Side-chain requirements of a minibinder for a Dialister MmcQ family protein

The site considered here, on an MmcQ family protein from Dialister, poses a problem of mixed chemistry. Its strands and loops present aliphatic and aromatic side chains among charged groups and backbone amides. A binder must cover the nonpolar surface without stranding polar atoms that would otherwise bond to water. All structures and outcomes below come from computer modelling and, though plausible, have not been tested by experiment.

Target sequence: MDFSSVFRTHDFLEDAAVSYGFKKKGGVFTLERALPETDGLAAVVTVHGREMTVSVVELPDRVPYALFEVESAEGAFVDRVRQEAENLVRDVVENCFFDSDVRSRLLSYVKERYGTEQENLRVIYKDYCTLREHGTKKWYGLFMCIPWTSLHVERKGMTEVLNVKADPEEIQRLIDHDRYFPAYHMDKVHWISILLDKETDMDAAKRMLDESYALVEKSGRKGRRKVKK

Starting binder: MTLDELRQLAQEYFLEAMSVASGEARDDILDIMEEIDAAFARIEAQRDGDNEPLIEKLLQLIRRLKELLERNRRNQ

Structure prediction before any mutation:
């Protein structure tokens, strides 16, 4: 079965996938999981580039379960096997992918408005995306994909936050532990974490980016004698 | 301080320093963080369990990272 359509709205998190149980070999990520309701069968999930496929094998020899690939095959057993494979894919998407659509729209906004080009950190944080104010070279935004438990929320899977600067008083008013969190891994007095998902208020997120950019730009003007612009 | 707490501290210092750094300072911060991550990876991989030299190196690297953070804050 082919699930590559997930890449229309999501990107793959390689490090999270390895922690989830994927094995990496030559740019290919492979996960095997025994089907919980079906003894002797396992699902094999393969991610390579922007392709994701699932097959089912018979254990222990890993012989392909051919009826899984036959679209016209029907029956309670085959339907159960397909449902278990689809349940695994759903869990994989929740734990090993993130919805990148909101990030992409916000990146387009700051590129159009400020000329900001996104920057990625080296190796160990390659899914993190940073935004620098051009005059000061300081960050005004940081996108991170993190476990829900990093926000002290008891929920499996990954989520995304945008860290921005804001006035300390505004930060205190905004924090609700639902959409606005104390900054993850940043100075909590001057930074705030904004949850990004399908329910993100895009206008609010854009205003927060604008405020952050202005604060960072303004910090560079105090006592400065610079030949820029 | 546990190994996890040291990892969290190093990551916090790293991201704060990177948020304000430019030029060669940025590269220095990245290089120290790579050494820190390599030290963590070696500690996790060792089966004998005596990691005292690696932990000492890790503490030294975290101090250097903090020094770079403070230097870059003063240059704001």
């Amino acid at each position: 079965m082919d699930f590559s359509s997930v890449f229309r709205t999501h990107d793959f998190l390689e490090d999270a996938a390895v922690s989830y149980g994927f094995k990496k070999k030559g740019g290919v990520f492979t996960l095997e999981r025994a089907l919980p309701e079906t003894d002797g069968l396992a699902a094999v999930v393969t991610v390579h580039g922007r392709e994701m496929t699932v097959s089912v094998v018979e254990l222990p020899d890993r012989v392909p379960y051919a009826l899984f690939e036959v679209e016209s095959a029907e029956g309670a057993f085959v339907d159960r096997v397909r449902q278990e494979a689809e349940n695994l894919v759903r869990d994989v998407v929740e734990n090993c992918f993130f919805d990148s659509d909101v990030r992409s729209r916000l990146l387009s906004y700051v590129k159009e408005r400020y000329g900001t080009e996104q920057e990625n950190l080296r190796v160990i944080y390659k899914d993190y995306c940073t935004l620098r104010e051009h005059g000061t070279k300081k960050w005004y935004g940081l996108f991170m994909c993190i476990p829900w438990t990093s926000l002290h929320v008891e929920r499996k899977g990954m989520t995304e936050v945008l860290n921005v600067k804001a006035d300390p008083e505004e930060i205190q008013r905004l924090i609700d532990h639902d959409r606005y969190f104390p900054a993850y891994h940043m100075d909590k007095v001057h930074w705030i974490s904004i949850l990004l998902d399908k329910e993100t208020d895009m206008d609010a997120a854009k205003r927060m980016l604008d405020e952050s950019y202005a604060l960072v730009e303004k910090s560079g003007r105090k006592g400065r004698r610079k030949v820029k612009k | 301080m546990t190994l996890d707490e040291l990892r969290q501290l190093a990551q916090e210092y790293f991201l704060e320093a990177m948020s304000v750094a430019s030029g060669e300072a940025r590269d220095d911060i990245l290089d120290i963080m790579e050494e820190i991550d390599a030290a963590f990876a070696r500690i996790e991989a060792q089966r004998d369990g005596d990691n005292e030299p690696l932990i000492e190196k890790l503490l030294q690297l975290i101090r250097r990272l903090k020094e770079l953070l403070e230097r870059n804050r003063r240059n704001q």

The binder has 76 residues, so every residue numbered above 100 belongs to the target. Initially, helix 1 lies against the target's L121, Y125, Y128, W139 and H185, while helix 2 meets R122 and I124. Each variant is made from, and compared with, the best design so far.

1. The pair F14→V and V20→W appears to impair binding in the model. On helix 1, F14 rests against the target's L121 and Y125, whereas V20 only grazes K138. Valine may be too short to replace the ring, or tryptophan too bulky for the periphery. The variant cannot be placed reliably, so its contacts are unknown, and the starting design stays.

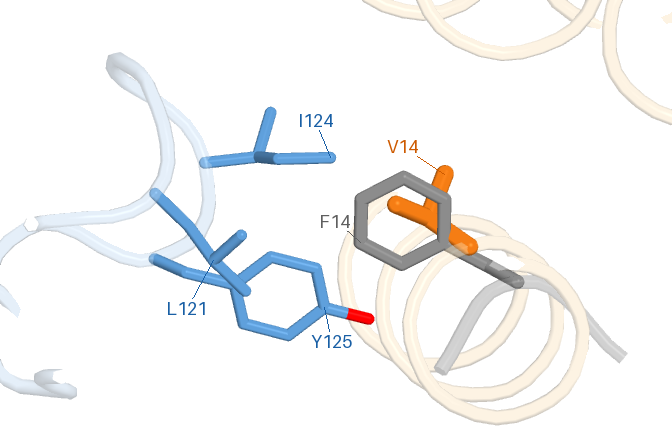
F14→V beside the target's L121, I124 and Y125, with the old side chain gray, the new one orange and target residues blue. Dashes in these pictures mark polar contacts in a single prediction; a bond that most other predictions lack is treated as absent in the text.

2. For F14→A with D37→E, the predicted verdict is a loss. Alanine removes the ring that covers L121 and Y125, and glutamate lengthens the helix 2 acid lying against I124. Losing nonpolar surface seems the likelier cause, but no dependable pose is available to confirm it.

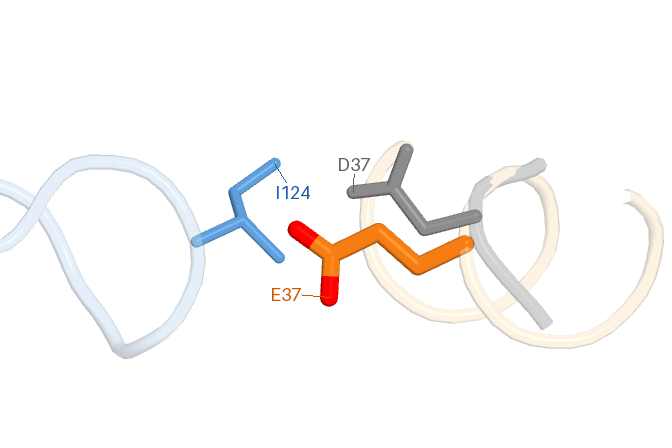
D37→E near the target's I124, with the variant laid onto the earlier design's pose.

3. In this binder, E12→K with M18→Q sharply reduces predicted binding. The first reverses a charge beside the target's H185. The second replaces a thioether lying on W139 with an amide, which is probably costlier to bury against an aromatic ring. The variant's position on the target is uncertain.

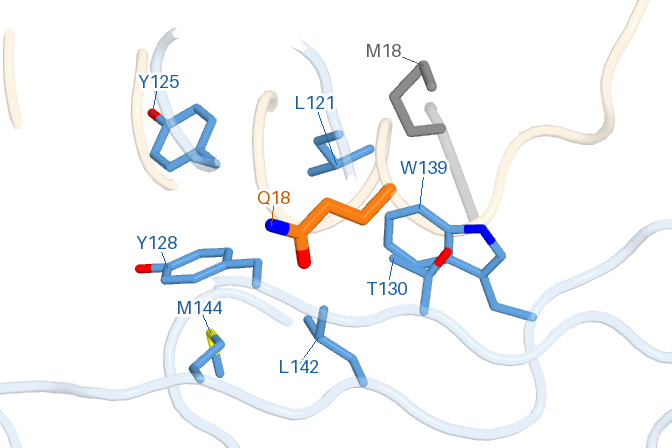
M18→Q near the target's L121, Y128 and W139, superimposed on the earlier pose.

4. Together, F14→L, M18→W and S19→L bring a large loss in modelled complex formation, leaving no trustworthy pose. Originally M18 and S19 both touch W139, and S19 also forms a backbone-to-backbone hydrogen bond with it. All three replacements are hydrophobic, which suggests that shape matters here as well as nonpolar character.

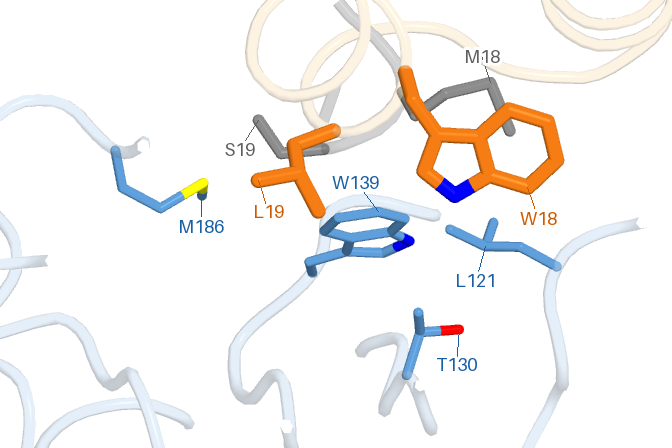
S19→L and M18→W near the target's W139 and M186, superimposed on the earlier pose.

5. The combination of E12→V, E34→K and D37→N appears to impair binding, and the model finds no clear docking arrangement. E12 and D37 had rested on H185 and I124, respectively. On helix 2, E34 had formed a salt bridge with the target's R122, so a lysine there could turn attraction into repulsion.

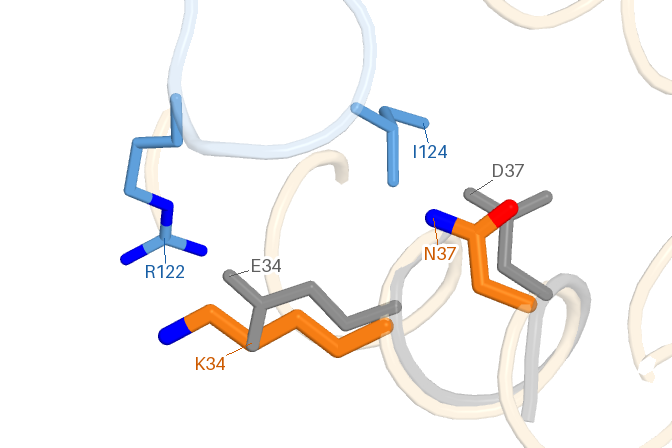
D37→N and E34→K near the target's R122 and I124, superimposed on the earlier pose.

6. For Q11→I with L30→A, the computed verdict is a large loss. Q11 lies against Y125 and H185 and hydrogen-bonds to the latter, which isoleucine's side chain cannot do. Alanine shortens the helix 2 residue that leans on R122. With the new pose unresolved, either change could be responsible.

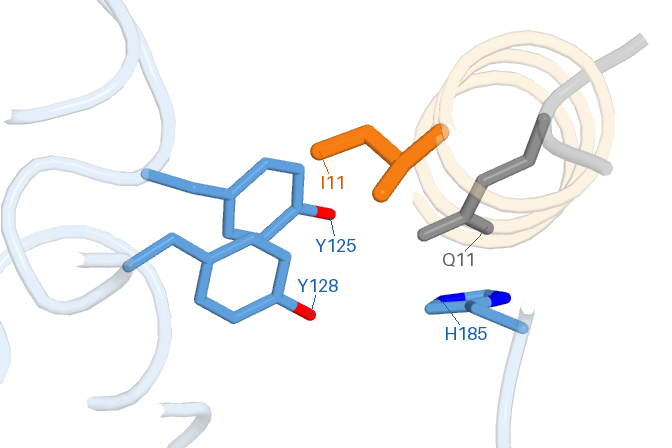
Q11→I beside the target's Y125, Y128 and H185.

7. In this binder, E16→H with M18→L reduces predicted binding. E16 hydrogen-bonds to the backbone of D187, a reach that histidine may not match, and branched leucine may fit W139 less well than flexible methionine. Both explanations are tentative because the complex is poorly defined.

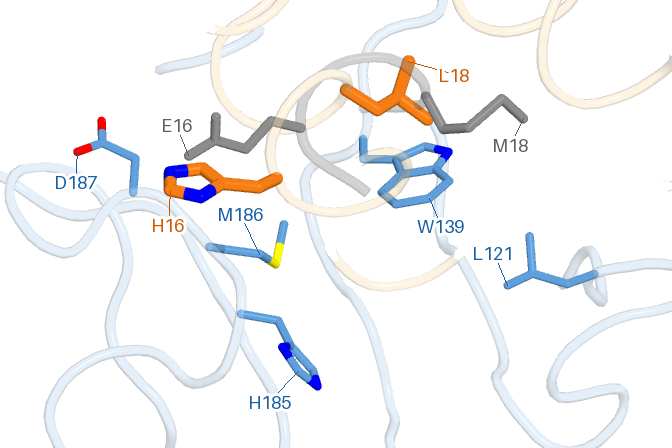
E16→H and M18→L near the target's W139, H185, M186 and D187.

8. The modelled consequence of D31→F with D37→A is a loss, again without a credible pose. These helix 2 mutations remove a salt bridge to R122 and trim the side chain against I124. The added nonpolar character apparently does not compensate, and the starting design remains the best so far.

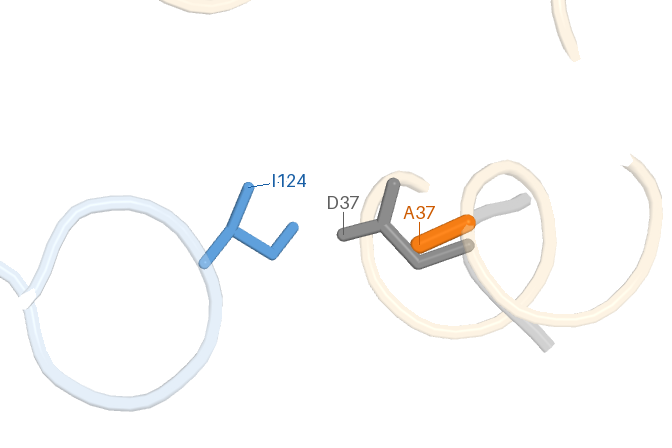
D37→A beside the target's I124.

9. The set R7→A, Q8→E and E12→K appears to improve binding in the model and is carried forward. A7 brushes I124, where arginine had no stable contact. E8 hydrogen-bonds to Y184, whereas Q8 bonded to H185, and K12 keeps the contact with H185. The binder also shifts: Q11 and F14 leave Y125 and gain K126 and V123, respectively, Q11 loses its hydrogen bond to H185, and L15 reaches L142. The gain may reflect this reseating rather than any single mutation. Since lysine is tolerated here, M18→Q becomes the stronger suspect in variant 3.

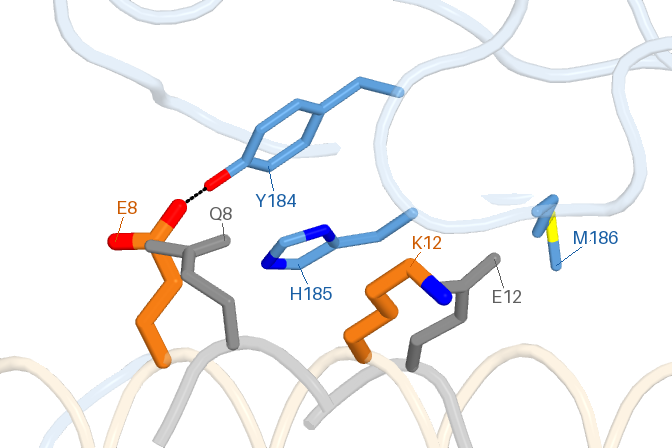
Q8→E and E12→K beside the target's Y184, H185 and M186.

10. For K12→Q with L15→S, the predicted verdict is a large loss, with no reliable placement. K12 touches H185, while L15 sits in the middle of the helix 1 face among Y128, W139, L142 and H185. A small, polar serine would probably leave this largely aromatic hollow unfilled.

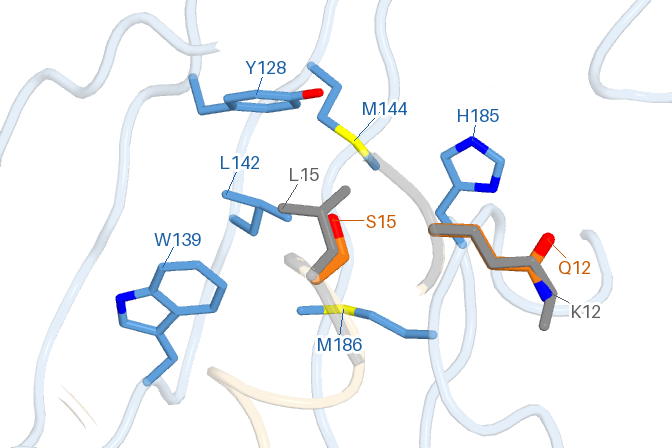
L15→S and K12→Q near the target's Y128, W139, L142 and H185, superimposed on the earlier pose.

11. In this binder, Q11→N with Q46→D boosts predicted binding, and both are kept. Q11 lay against I124 and K126, whereas the shorter N11 lies against V123 and I124 and hydrogen-bonds to the I124 backbone. A7 and F40 now meet Y125, D37 exchanges its bond to the I124 backbone for packing on that residue, and L15 leaves L142. Loop position 46 makes no lasting target contact in either form, so asparagine is the more plausible source of the gain.

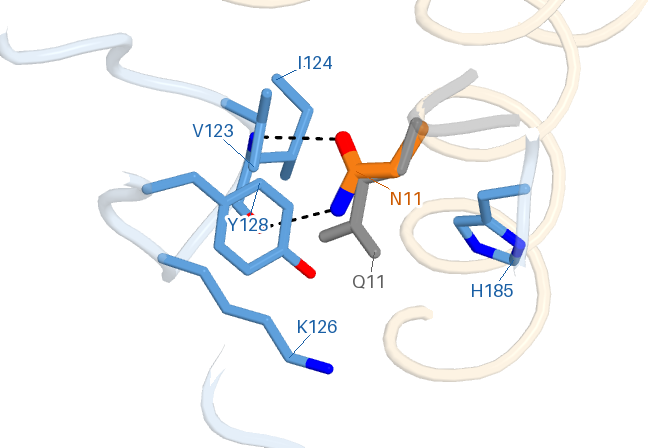
Q11→N beside the target's V123, I124 and K126.

12. The computed consequence of E16→Q with S19→Q is a gain, making this the best design so far. Where E16 only touched M186, Q16 also lies against H185 and hydrogen-bonds to its backbone. Q19 retains serine's contacts with M186 and W191, adds packing on W139 and a hydrogen bond to its backbone, and bonds to K138 through its own backbone. L15 also gains M186. Long, neutral amides seem to suit these loops because they can cover side chains while reaching backbone polar groups.

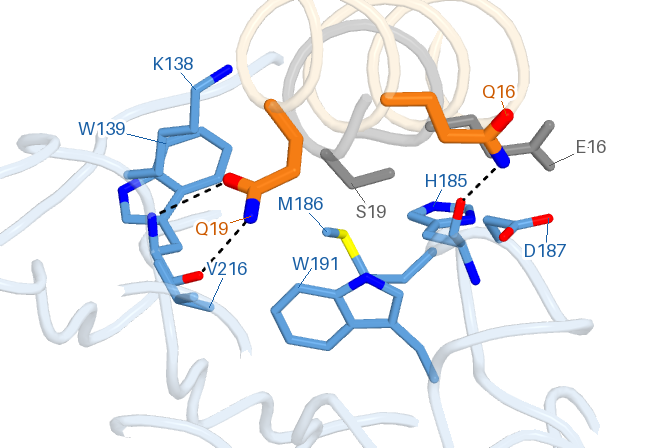
S19→Q and E16→Q near the target's K138, W139, H185, M186 and W191.

13. The pair Q16→N and R26→Q appears to impair modelled binding severely. N16 keeps the H185 backbone bond and the M186 contact but no longer packs against H185. On helix 2, Q26 replaces a like-charge approach to R132 with hydrogen bonds to R132 and the K137 backbone. N11 and F14 gain Y128 and L15 regains L142, while A7 loses I124 and Y125 and N11 loses V123. The new bonds apparently do not offset the lost packing, although the contacts do not explain so large a decline.

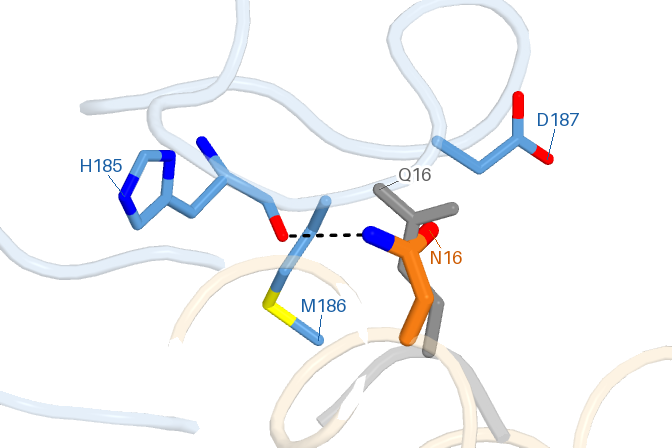
Q16→N beside the target's H185, M186 and D187.

14. For V20→L, D37→K and E67→D, the predicted verdict is roughly neutral, and none is adopted. Leucine, like valine, only skims K138, and position 67 on helix 3 has no persistent target contact. K37 still rests on I124 and adds a hydrogen bond to the R122 backbone, while Q16 loses its packing on H185. These changes may be minor or may cancel.

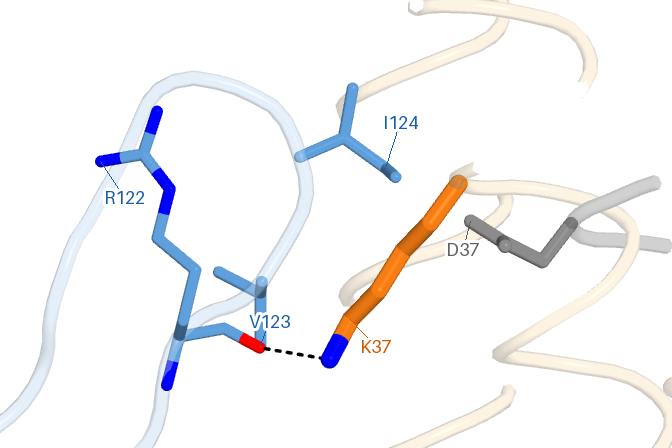
D37→K beside the target's R122, V123 and I124.

15. In this binder, Q16→N with S22→N and D37→K reduces predicted binding. N22, in a loop, gains a hydrogen bond to K138, and K37 adds packing and a backbone bond at R122. However, N16 retains only its H185 backbone bond, L15 loses H185 and M186, and Q19 loses its bond to the W139 backbone. Peripheral additions seem unable to repay a looser hold by helix 1.

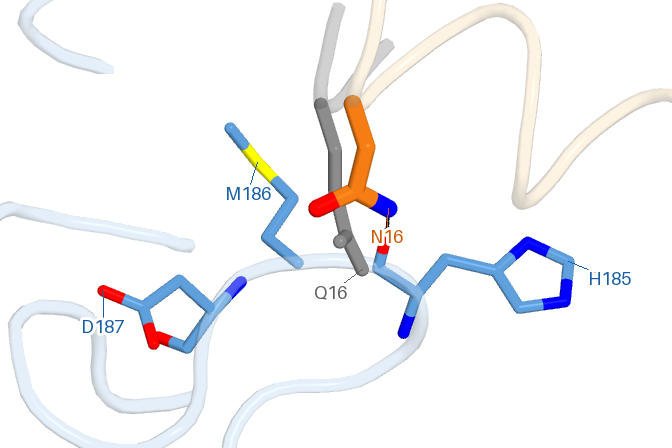
Q16→N near the target's H185, M186 and D187.

16. The modelled consequence of F14→Y with Q16→N is a large loss. Tyrosine keeps phenylalanine's contacts with L121 and V123, though its hydroxyl may suit these aliphatic neighbors poorly. N16 again keeps its bond but loses its packing. L15 trades M186 for L142, M18 leaves W139, and Q19 loses its bond to K138, suggesting a disturbance along the helix.

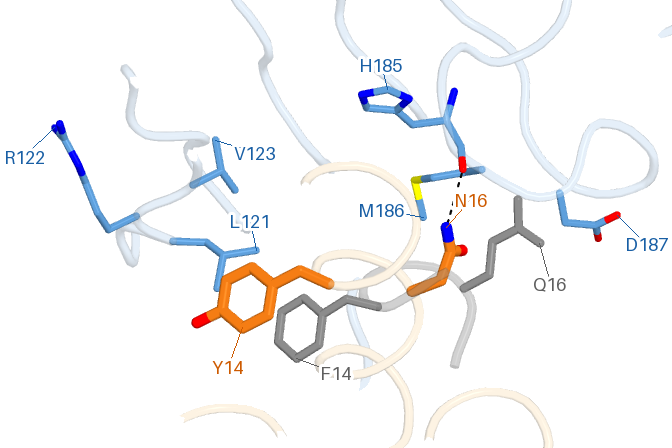
F14→Y and Q16→N near the target's L121, V123, H185 and M186.

17. The pair Q16→N and V20→L appears to impair binding in the model. L20 remains marginal at K138. N16 bonds to the H185 backbone without packing on H185 or M186, and L15 also loses H185. Because V20→L was tolerated in variant 14, the shortened amide is the likely cause: glutamine's extra methylene seems to supply packing that the hydrogen bond cannot replace.

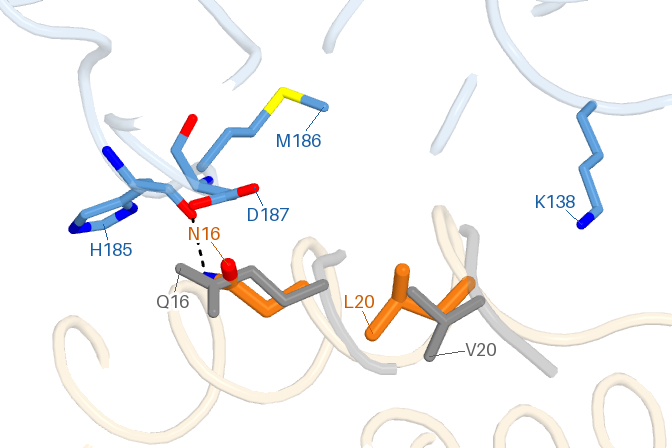
Q16→N and V20→L near the target's K138, H185 and M186.

The best design overall is variant 12, which carries R7→A, Q8→E, Q11→N, E12→K, E16→Q, S19→Q and Q46→D. It is predicted to bind far better than the starting design, and its interface is modelled with confidence.

Final binder: MTLDELAELANKYFLQAMQVASGEARDDILDIMEEIDAAFARIEADRDGDNEPLIEKLLQLIRRLKELLERNRRNQ

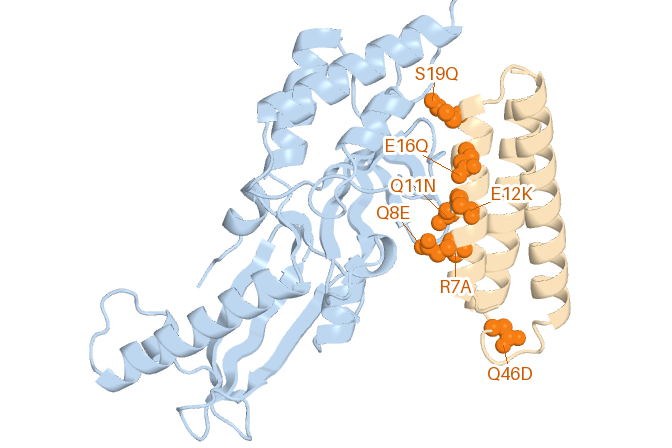
The final complex, with the target pale blue, the binder pale orange and side chains that differ from the start shown as orange spheres.

For this target, the predictions favor an interface carried by helix 1, with a closely fitted nonpolar center: phenylalanine at binder position 14 against the target's L121 and V123, leucine at 15 among Y128, W139, H185 and M186, and methionine at 18 on W139. Around this center they favor neutral amides of the appropriate length, with asparagine at 11 for the I124 backbone and glutamines at 16 and 19 for the H185 and W139 backbones. A small residue at 7, glutamate at 8 facing Y184 and lysine at 12 on H185 complete that face. On helix 2, M33, I36, D37 and F40 cover I124, while F40 and E44 engage Y125.

The predictions disfavor shrinking, reshaping or adding polarity to the central side chains, shortening Q16, and seeking peripheral hydrogen bonds at the expense of packing. Since every variant combines mutations, these preferences remain inferences, the best supported being glutamine over asparagine at position 16.